# An antibody Fv against the cysteine protease Prp

The starting design was an antibody Fv set against the strands, helices and loops of ribosomal processing cysteine protease Prp from Agathobacter. All structures and binding effects here are computed estimates, and only experiments could confirm them.

Target: MITVTIYQRCNNQHKEIIGYEMKGHAGYAESGFDIYCSAVSVLAITTANSLEQIAHVSIKEKESDGYLKIQITDEPNEASQILLQSMILGLKGILNDNGKKFLKVNFEEV

Starting design: VH: QVKLVQSGAEVKKPGASVKVSCKASGYNIEDYYIAWVRQAPGQGLEWIGEILPALDVINYAQKFQGRATMTADTSTSTVYMELSSLRSEDTAVYYCARWNHSAPRSDVWGQGTTVTVSS VL: DIQMTQSPSSLSASVGDRVTITCQASQDIYGELNWYQQKPGKAPKLLIYYATDLQSGVPSRFSGSGSGTDYTFTISSLQPEDIATYYCQQTYGAESTFGGGTKVEIK

Computed backbone of the complex, before any changes:
């Protein structure tokens, strides 16, 4: 099971995505898991690089085997939110393309 | 305060359908999985499925695939579970519950809806 | 799907006794296991998540342990208010499944 958590904060009228976390279980060998794990990993890593290199926001990254956590550490901007929404669109695409068996997505308010 | 309030008890005949509602308050239903769990009289808990409205994700237990239909109406903050082709074995209390696959830190359950299937 | 075998199906113990309930999964679930308490006529209440983590507001006499396929739920000193049915639940698979339950009664 791959689990992605989207961290958001909300005022009365607006949601901002301020980070995300990806967890996978090492040693899960069910057929097709490696493909979905790779797809989610590429989305998560590309988004992290794009936040820094394209949106020019500062991030804090924690990474270990089967784990990635990203936090935006300065003020989010419009470009960062577009990139994060693009990642979420990709996750939805994976879920709708037979990924529901291998991927769960959560939203958390911080 | 997060609350889940379910529709009232139902009595149905075999072959009919039932649609149970679960109205949420105190949070945005788009962002959380709502699971449906049932319990037949004197029996254990049985997971039926779950819905995540924000991403249009619905997972059914294989046993209920083709008979259960879950929907959400975000404008009324309400989730529905419809079970078709009812049998006497479907007599149970049906619960909705909000949960988080990463950490179920906010375990919130509806009060349950009794569905009785009898001729 | 992942089958959960819970033991025993019922038990009777005295106030103050240590009570132990076990669940065995049909495959490794990597600690993705919850324990619930259910009293008659009520919805289940989460006690333990991730096999070992105590839910907020749950008394410390409740604990969980285990890994892999084998998990244990313990009440260190049984109280009268602990009369209930207890269920394990795995959340690792695409379909979640519950153990058969353990009815706990006071002698």
């Amino acid at each position: 099971m791959i689990t992605v958590t989207i961290y958001q904060r909300c005022n009365n009228q607006h949601k901002e995505i301020i980070g995300y976390e990806m967890k996978g279980h090492a040693g899960y060998a069910e057929s097709g898991f490696d493909i979905y794990c790779s797809a989610v990993s590429v989305l998560a890593i590309t988004t992290a690089n794009s936040l820094e290199q394209i949106a020019h926001v500062s991030i804090k990254e924690k990474e270990s085997d089967g784990y990635l956590k990203i936090q935006i550490t300065d003020e989010p901007n419009e470009a960062s939110q577009i990139l994060l929404q693009s990642m979420i669109l990709g996750l939805k695409g994976i879920l709708n393309d037979n990924g529901k068996k291998f991927l769960k997505v959560n939203f958390e308010e911080v | 305060q997060v609350k889940l309030v379910q529709s009232g008890a139902e009595v149905k005949k075999p072959g009919a359908s039932v649609k149970v509602s679960c109205k949420a308050s105190g949070y945005n239903i788009e962002d959380y999985y709502i699971a449906w769990v049932r319990q037949a009289p004197g029996q254990g808990l049985e997971w039926i499925g779950e819905i995540l409205p924000a991403l249009d994700v619905i997972n059914y237990a294989q046993k209920f695939q083709g008979r259960a239909t879950m929907t959400a109406d975000t404008s009324t903050s309400t989730v529905y579970m419809e079970l078709s082709s009812l049998r006497s074995e479907d007599t149970a209390v049906y619960y909705c519950a909000r949960w988080n696959h990463s950490a179920p830190r906010s375990d919130v359950w509806g009060q349950g809806t009794t569905v009785t299937v009898s001729s | 799907d992942i089958q959960m075998t819970q033991s025993p199906s019922s038990l009777s113990a005295s106030v103050g006794d240590r009570v132990t309930i076990t669940c065995q999964a049909s495959q490794d679930i990597y600690g993705e296991l919850n324990w619930y308490q259910q009293k008659p006529g009520k919805a289940p209440k989460l006690l333990i998540y991730y096999a070992t983590d105590l839910q907020s507001g749950v008394p410390s006499r409740f604990s969980g342990s285990g890994s892999g396929t084998d998990y244990t739920f313990t009440i260190s000193s049984l109280q009268p208010e602990d009369i209930a049915t207890y269920y394990c639940q795995q959340t690792y698979g695409a379909e979640s499944t519950f153990g058969g339950g353990t009815k706990v009664e006071i002698k």

Binder residues are marked HC (heavy chain) or LC (light chain), and unmarked residues are the target's. Numbering runs sequentially along each chain.

HC D31 and HC Y33 met the strand residues Q8, K15, V105 and F107. The second HC loop reached the helical K92, L95 and K100, while the third lay along K104 and N106. The LC covered M1, H25 and K101. Each variant was compared with the parent, the best design up to that point.

## The HC loops and the LC patch at H25

The first variant changed HC A to P at position 54, against F107, and LC Y to F at position 92, against M1 and H25. It was strongly disfavored by the calculation and had no reliable pose. Proline may have distorted its loop, or the lost hydroxyl may have mattered.

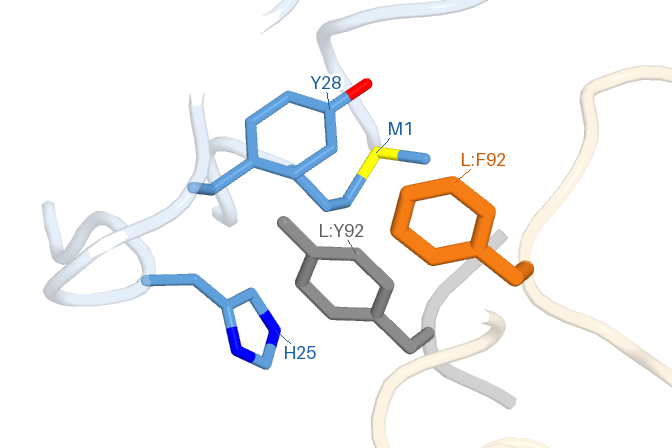
LC Y to F at position 92 near M1, H25 and Y28, with the old side chain gray, the new orange and target residues blue. The close-ups each come from a single predicted structure, whose polar contacts are dashed; the text follows the consensus of the predictions, so the two can differ.

HC Y33 hydrogen-bonded to the V105 backbone, and HC L52 grazed V105. With Y to N at position 33 and L to W at position 52, computed binding went down sharply. No dependable complex emerged; asparagine may have been too short or tryptophan too bulky.

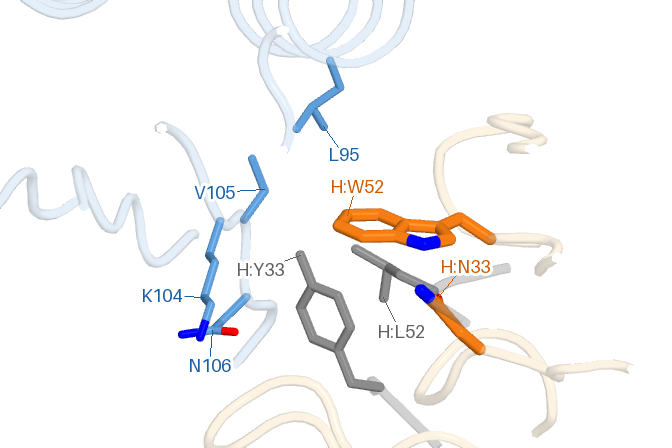
HC Y to N at position 33 and L to W at position 52, with L95, K104, V105 and N106.

Next came HC V to N at position 57, which touched L95 and K100, and LC A to P at position 94, which touched K101. The pair was predicted to improve binding and became the parent. HC N57 retained only L95, while LC P94 reached both K101 and F102. The proline ring may have added useful nonpolar surface, although the HC Y33 hydrogen bond and LC E32 packing on H25 were lost.

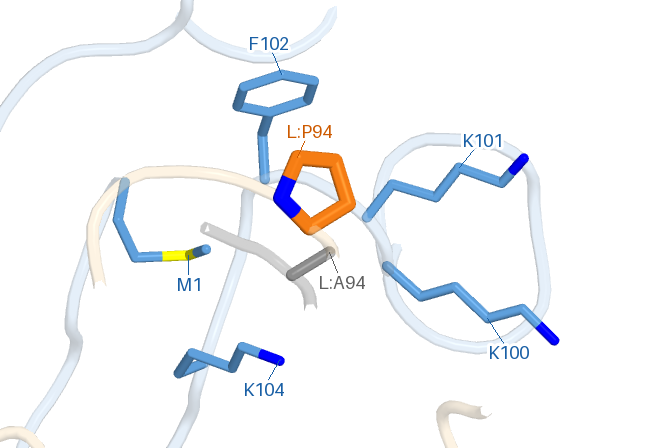
LC A to P at position 94 beside K101 and F102.

HC H101 rested on K104. LC Y92 lay against M1 and H25 and now hydrogen-bonded to the A26 and G27 backbone. Changing HC H to Y at position 101 and LC Y to E at position 92 was favored by the calculation, and both were carried forward. HC Y101 still covered K104, LC E92 hydrogen-bonded to H25 and the M1 backbone, and the HC Y33 bond returned. A larger ring along the lysine and a carboxylate among hydrogen-bond donors could each have helped.

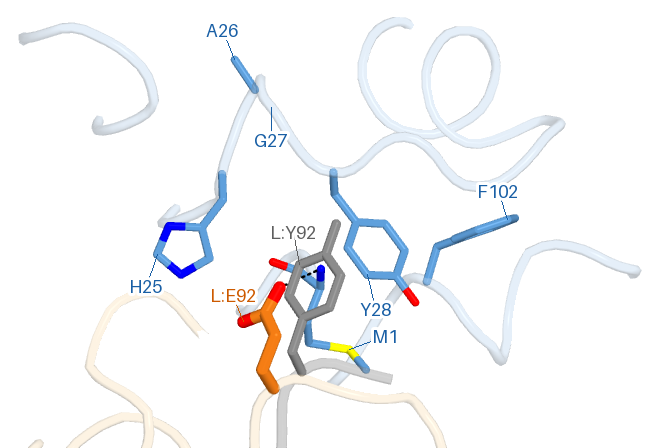
LC Y to E at position 92 among M1, H25, A26 and G27.

## The helix and neighboring strands

HC L55 nestled among K92, L95, V105 and F107, whereas HC R105 had no lasting contact. A variant with L to R at position 55 and R to K at position 105 was predicted to bind far worse. Its placement was uncertain. Arginine was the likelier cause, bringing positive charge into a largely nonpolar site beside K92.

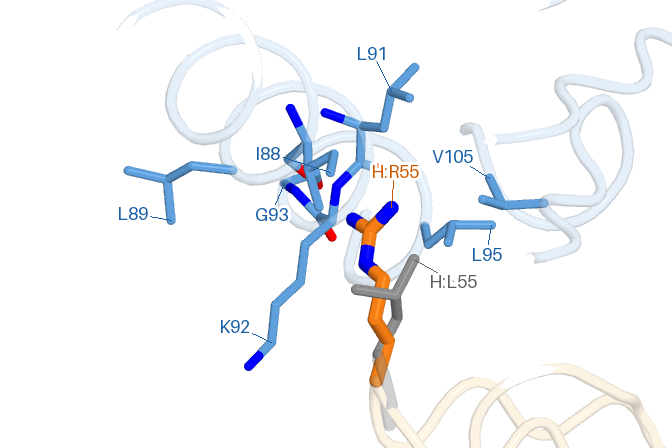
HC L to R at position 55, overlaid on the parent's pose near K92, L95 and V105.

HC D31 formed a hydrogen bond with Q8 and a salt bridge with K15, and met F107 through packing and a backbone bond. HC P104 had no regular partner. After D to T at position 31 and P to G at position 104, computed binding went down. Threonine kept F107 but lost Q8 and K15, probably for want of a carboxylate, and glycine may have loosened its loop.

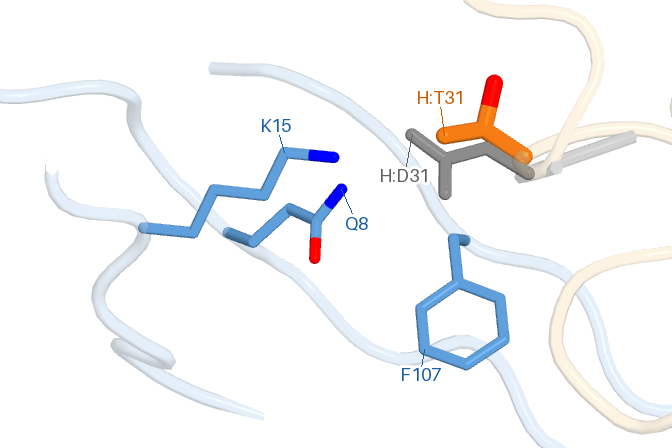
HC D to T at position 31 with Q8, K15 and F107.

HC Y to D at position 101 replaced the ring on K104, while LC E to L at position 92 replaced the partner of M1 and H25. Together they were predicted to impair binding severely, leaving no credible pose. Aspartate offers little packing surface, and a leucine side chain cannot hydrogen-bond, so either could have contributed.

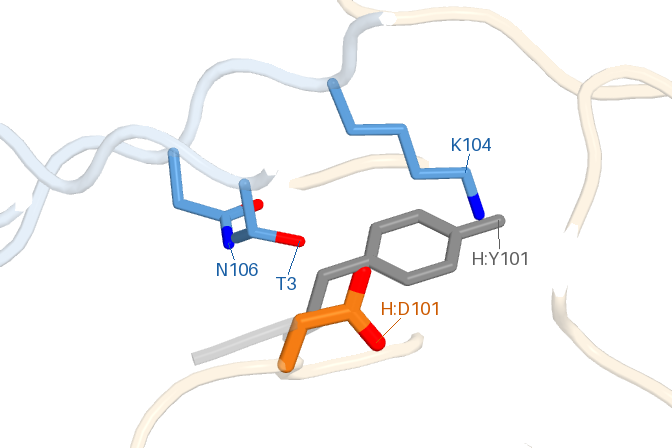
HC Y to D at position 101 near T3, K104 and N106.

HC Y32 skimmed F107 and E108, and HC S102 touched T5. Y to T at position 32 with S to A at position 102 left computed binding about unchanged, so the parent stayed. Threonine made no persistent contact, and alanine settled against N106. Neither the original ring nor the serine hydroxyl appeared essential.

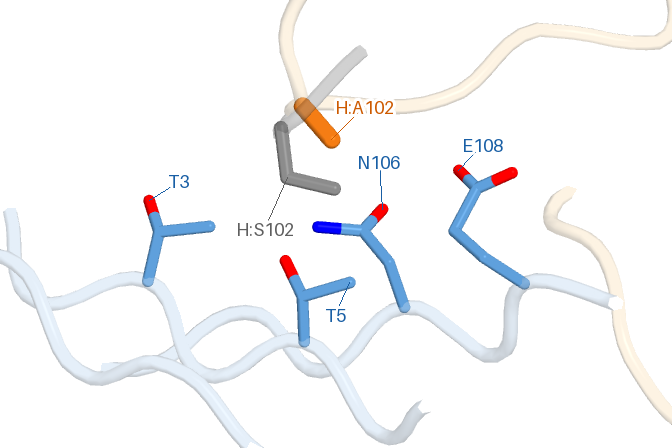
HC S to A at position 102 near T5, N106 and E108.

Another variant combined HC Y to L at position 33, where tyrosine contacted K104 and the V105 backbone, with HC S to Y at position 102, beside T5. The calculation disfavored it heavily and found no convincing arrangement. Leucine could not supply the hydrogen bond, and the new tyrosine may have crowded the strands.

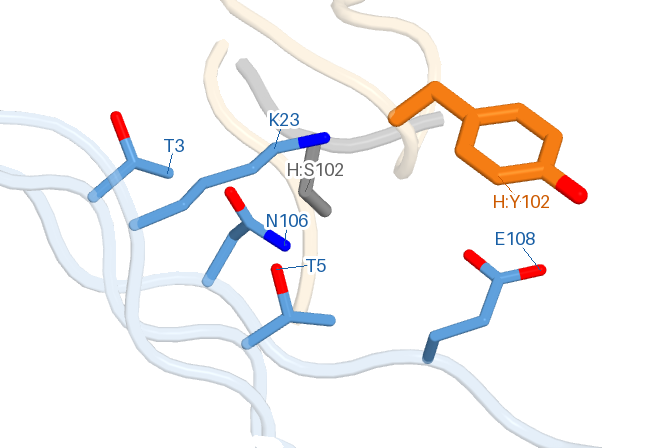
HC S to Y at position 102 among T3, T5, K23, N106 and E108.

## Around K100 and K104

HC I58 only brushed K100, and HC R105 lacked a stable contact. With I to V at position 58 and R to K at position 105, predicted binding was essentially the same, and the parent was retained. Both positions remained peripheral. Tolerance of this lysine further implicated HC R55 in the earlier loss.

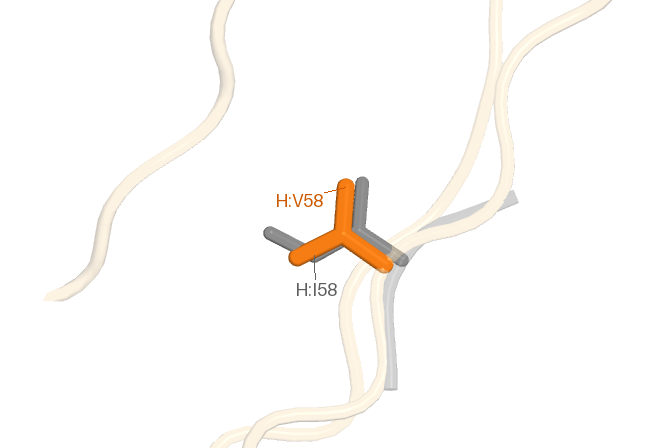
HC I to V at position 58, with no target residue near enough to draw.

HC D to M at position 31, the partner of Q8, K15 and F107, was paired with HC Y to D at position 101, over K104. Computed binding went down steeply. Methionine held only F107. HC D101 formed a salt bridge with K104, but HC Y33 and HC L52 lost V105. The new charge pair evidently could not offset the combined losses.

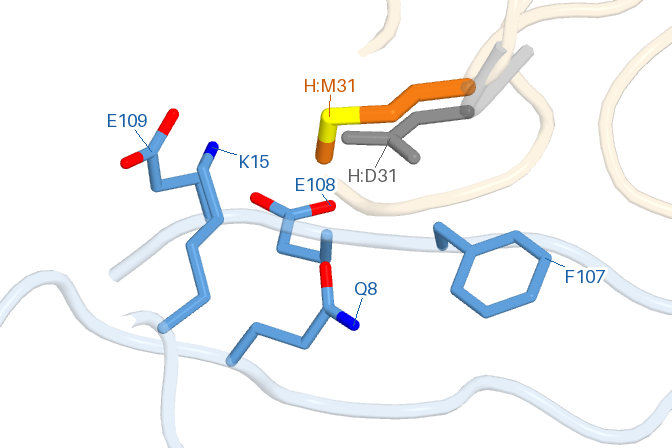
HC D to M at position 31 with Q8, K15 and F107.

HC Y33 engaged K104 and V105, while LC Y30 lay on H25 and bonded to the G27 backbone. Substituting HC Y to K at position 33 and LC Y to N at position 30 was predicted to impair binding greatly. No trustworthy pose resulted. Both rings were gone, and the introduced lysine may have repelled K104.

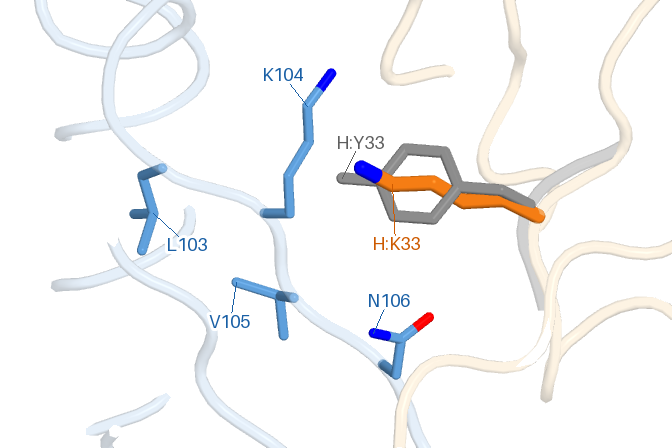
HC Y to K at position 33, overlaid on the parent's pose near K104, V105 and N106.

HC I58 and HC W99 made only glancing contact with K100 and N106, respectively. The variant carrying I to L at position 58 and W to P at position 99 was predicted to bind much worse. Neither replacement held the target, and the HC Y33 bond and HC S102 packing disappeared. Tryptophan may have supported the third HC loop in a way proline could not.

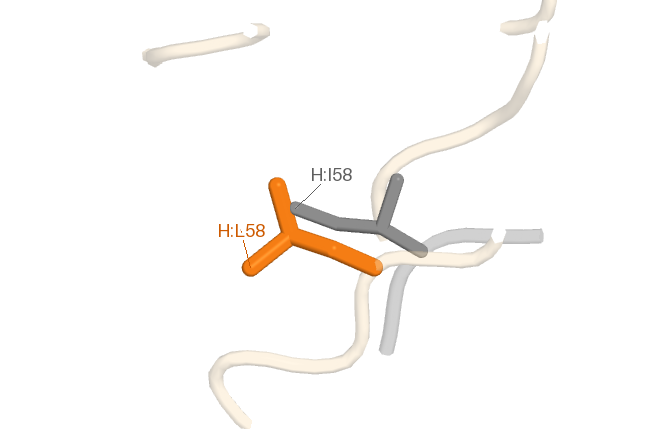
HC I to L at position 58, with no target residue within drawing range.

## The K15 and H25 edges

HC N28 lay just within reach of K15, and HC I29 had no consistent target contact. N to D at position 28 with I to V at position 29 was favored by the calculation, giving a new parent. HC D28 made a salt bridge with K15, while valine stayed out of contact and HC D31 lost its backbone bond to F107. A second carboxylate at the lysine was the plausible benefit, though it was not tested alone.

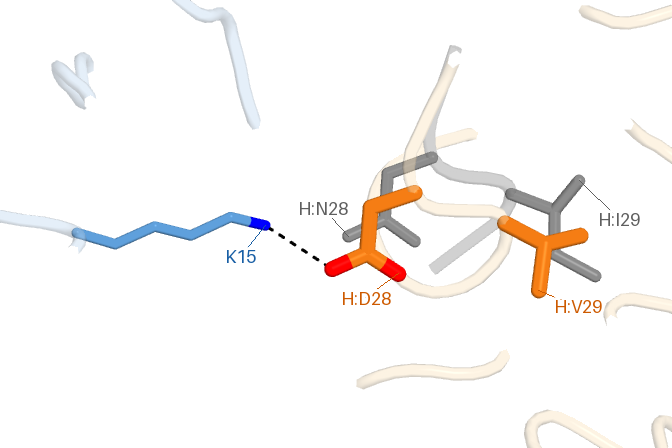
HC N to D at position 28 and I to V at position 29, with K15.

HC D31 still engaged Q8, K15 and F107, and HC A103 lightly touched E108. D to V at position 31 and A to F at position 103 sent computed binding far down. Phenylalanine gained packing on Y7 and E108, but valine retained only F107. As with threonine and methionine, losing the polar contacts probably hurt.

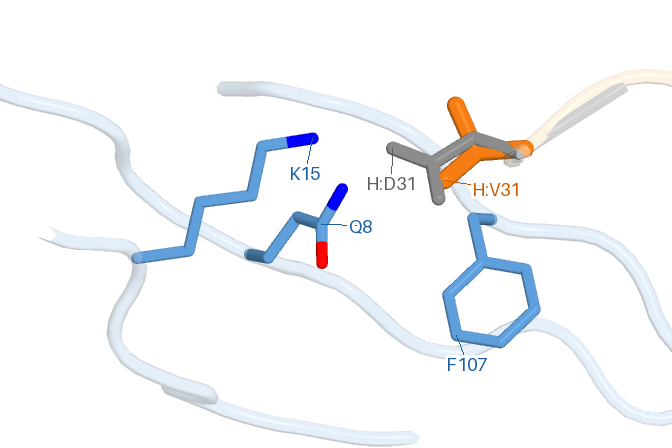
HC D to V at position 31 with Q8, K15 and F107.

HC P to Y at position 104, which had no steady partner, accompanied LC E to N at position 92, which bonded to M1 and H25. This variant was predicted to bind worse. HC Y104 hydrogen-bonded to H25, but LC N92 merely grazed M1 and Y28, and HC Y101 lost its backbone bond to N106. The shorter, neutral asparagine seemed a poor substitute for glutamate.

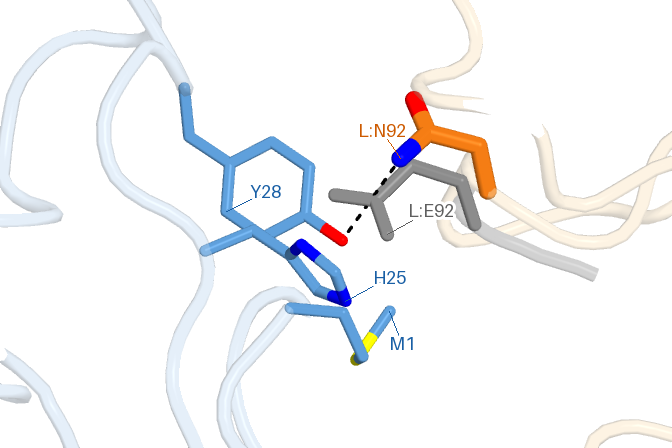
LC E to N at position 92 near M1, H25 and Y28.

## The whole interface

The best design carried HC D28, HC V29, HC N57, HC Y101, LC E92 and LC P94. It was predicted to bind far better than the starting design, with a confidently modelled interface.

Final design: VH: QVKLVQSGAEVKKPGASVKVSCKASGYDVEDYYIAWVRQAPGQGLEWIGEILPALDNINYAQKFQGRATMTADTSTSTVYMELSSLRSEDTAVYYCARWNYSAPRSDVWGQGTTVTVSS VL: DIQMTQSPSSLSASVGDRVTITCQASQDIYGELNWYQQKPGKAPKLLIYYATDLQSGVPSRFSGSGSGTDYTFTISSLQPEDIATYYCQQTEGPESTFGGGTKVEIK

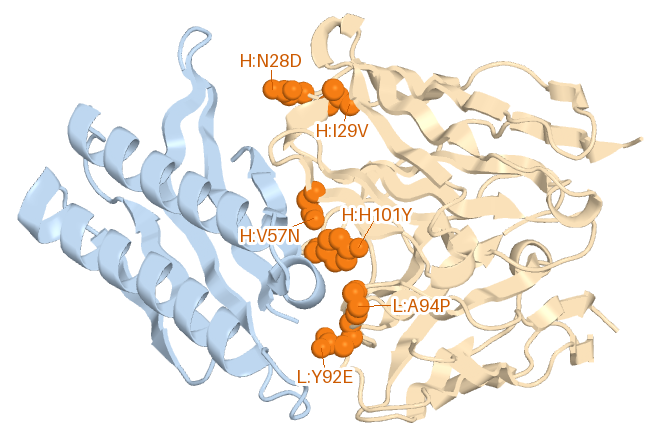
The final complex, with the target pale blue, the binder pale orange and side chains differing from the start as orange spheres.

Although mutations always came in pairs, the predictions favored a consistent pattern: acidic side chains at HC 28 and HC 31 facing K15, and glutamate at LC 92 for M1 and H25. They favored tyrosines at HC 33 and HC 101 along K104 to N106, leucine at HC 55 between helix and strand, and proline at LC 94 against K101. Small residues suited HC 102. The calculations argued against positive charge beside K92 or K104, uncharged replacements for HC D31 or LC E92, added bulk at HC 52 or HC 102, and proline at HC 54 or HC 99.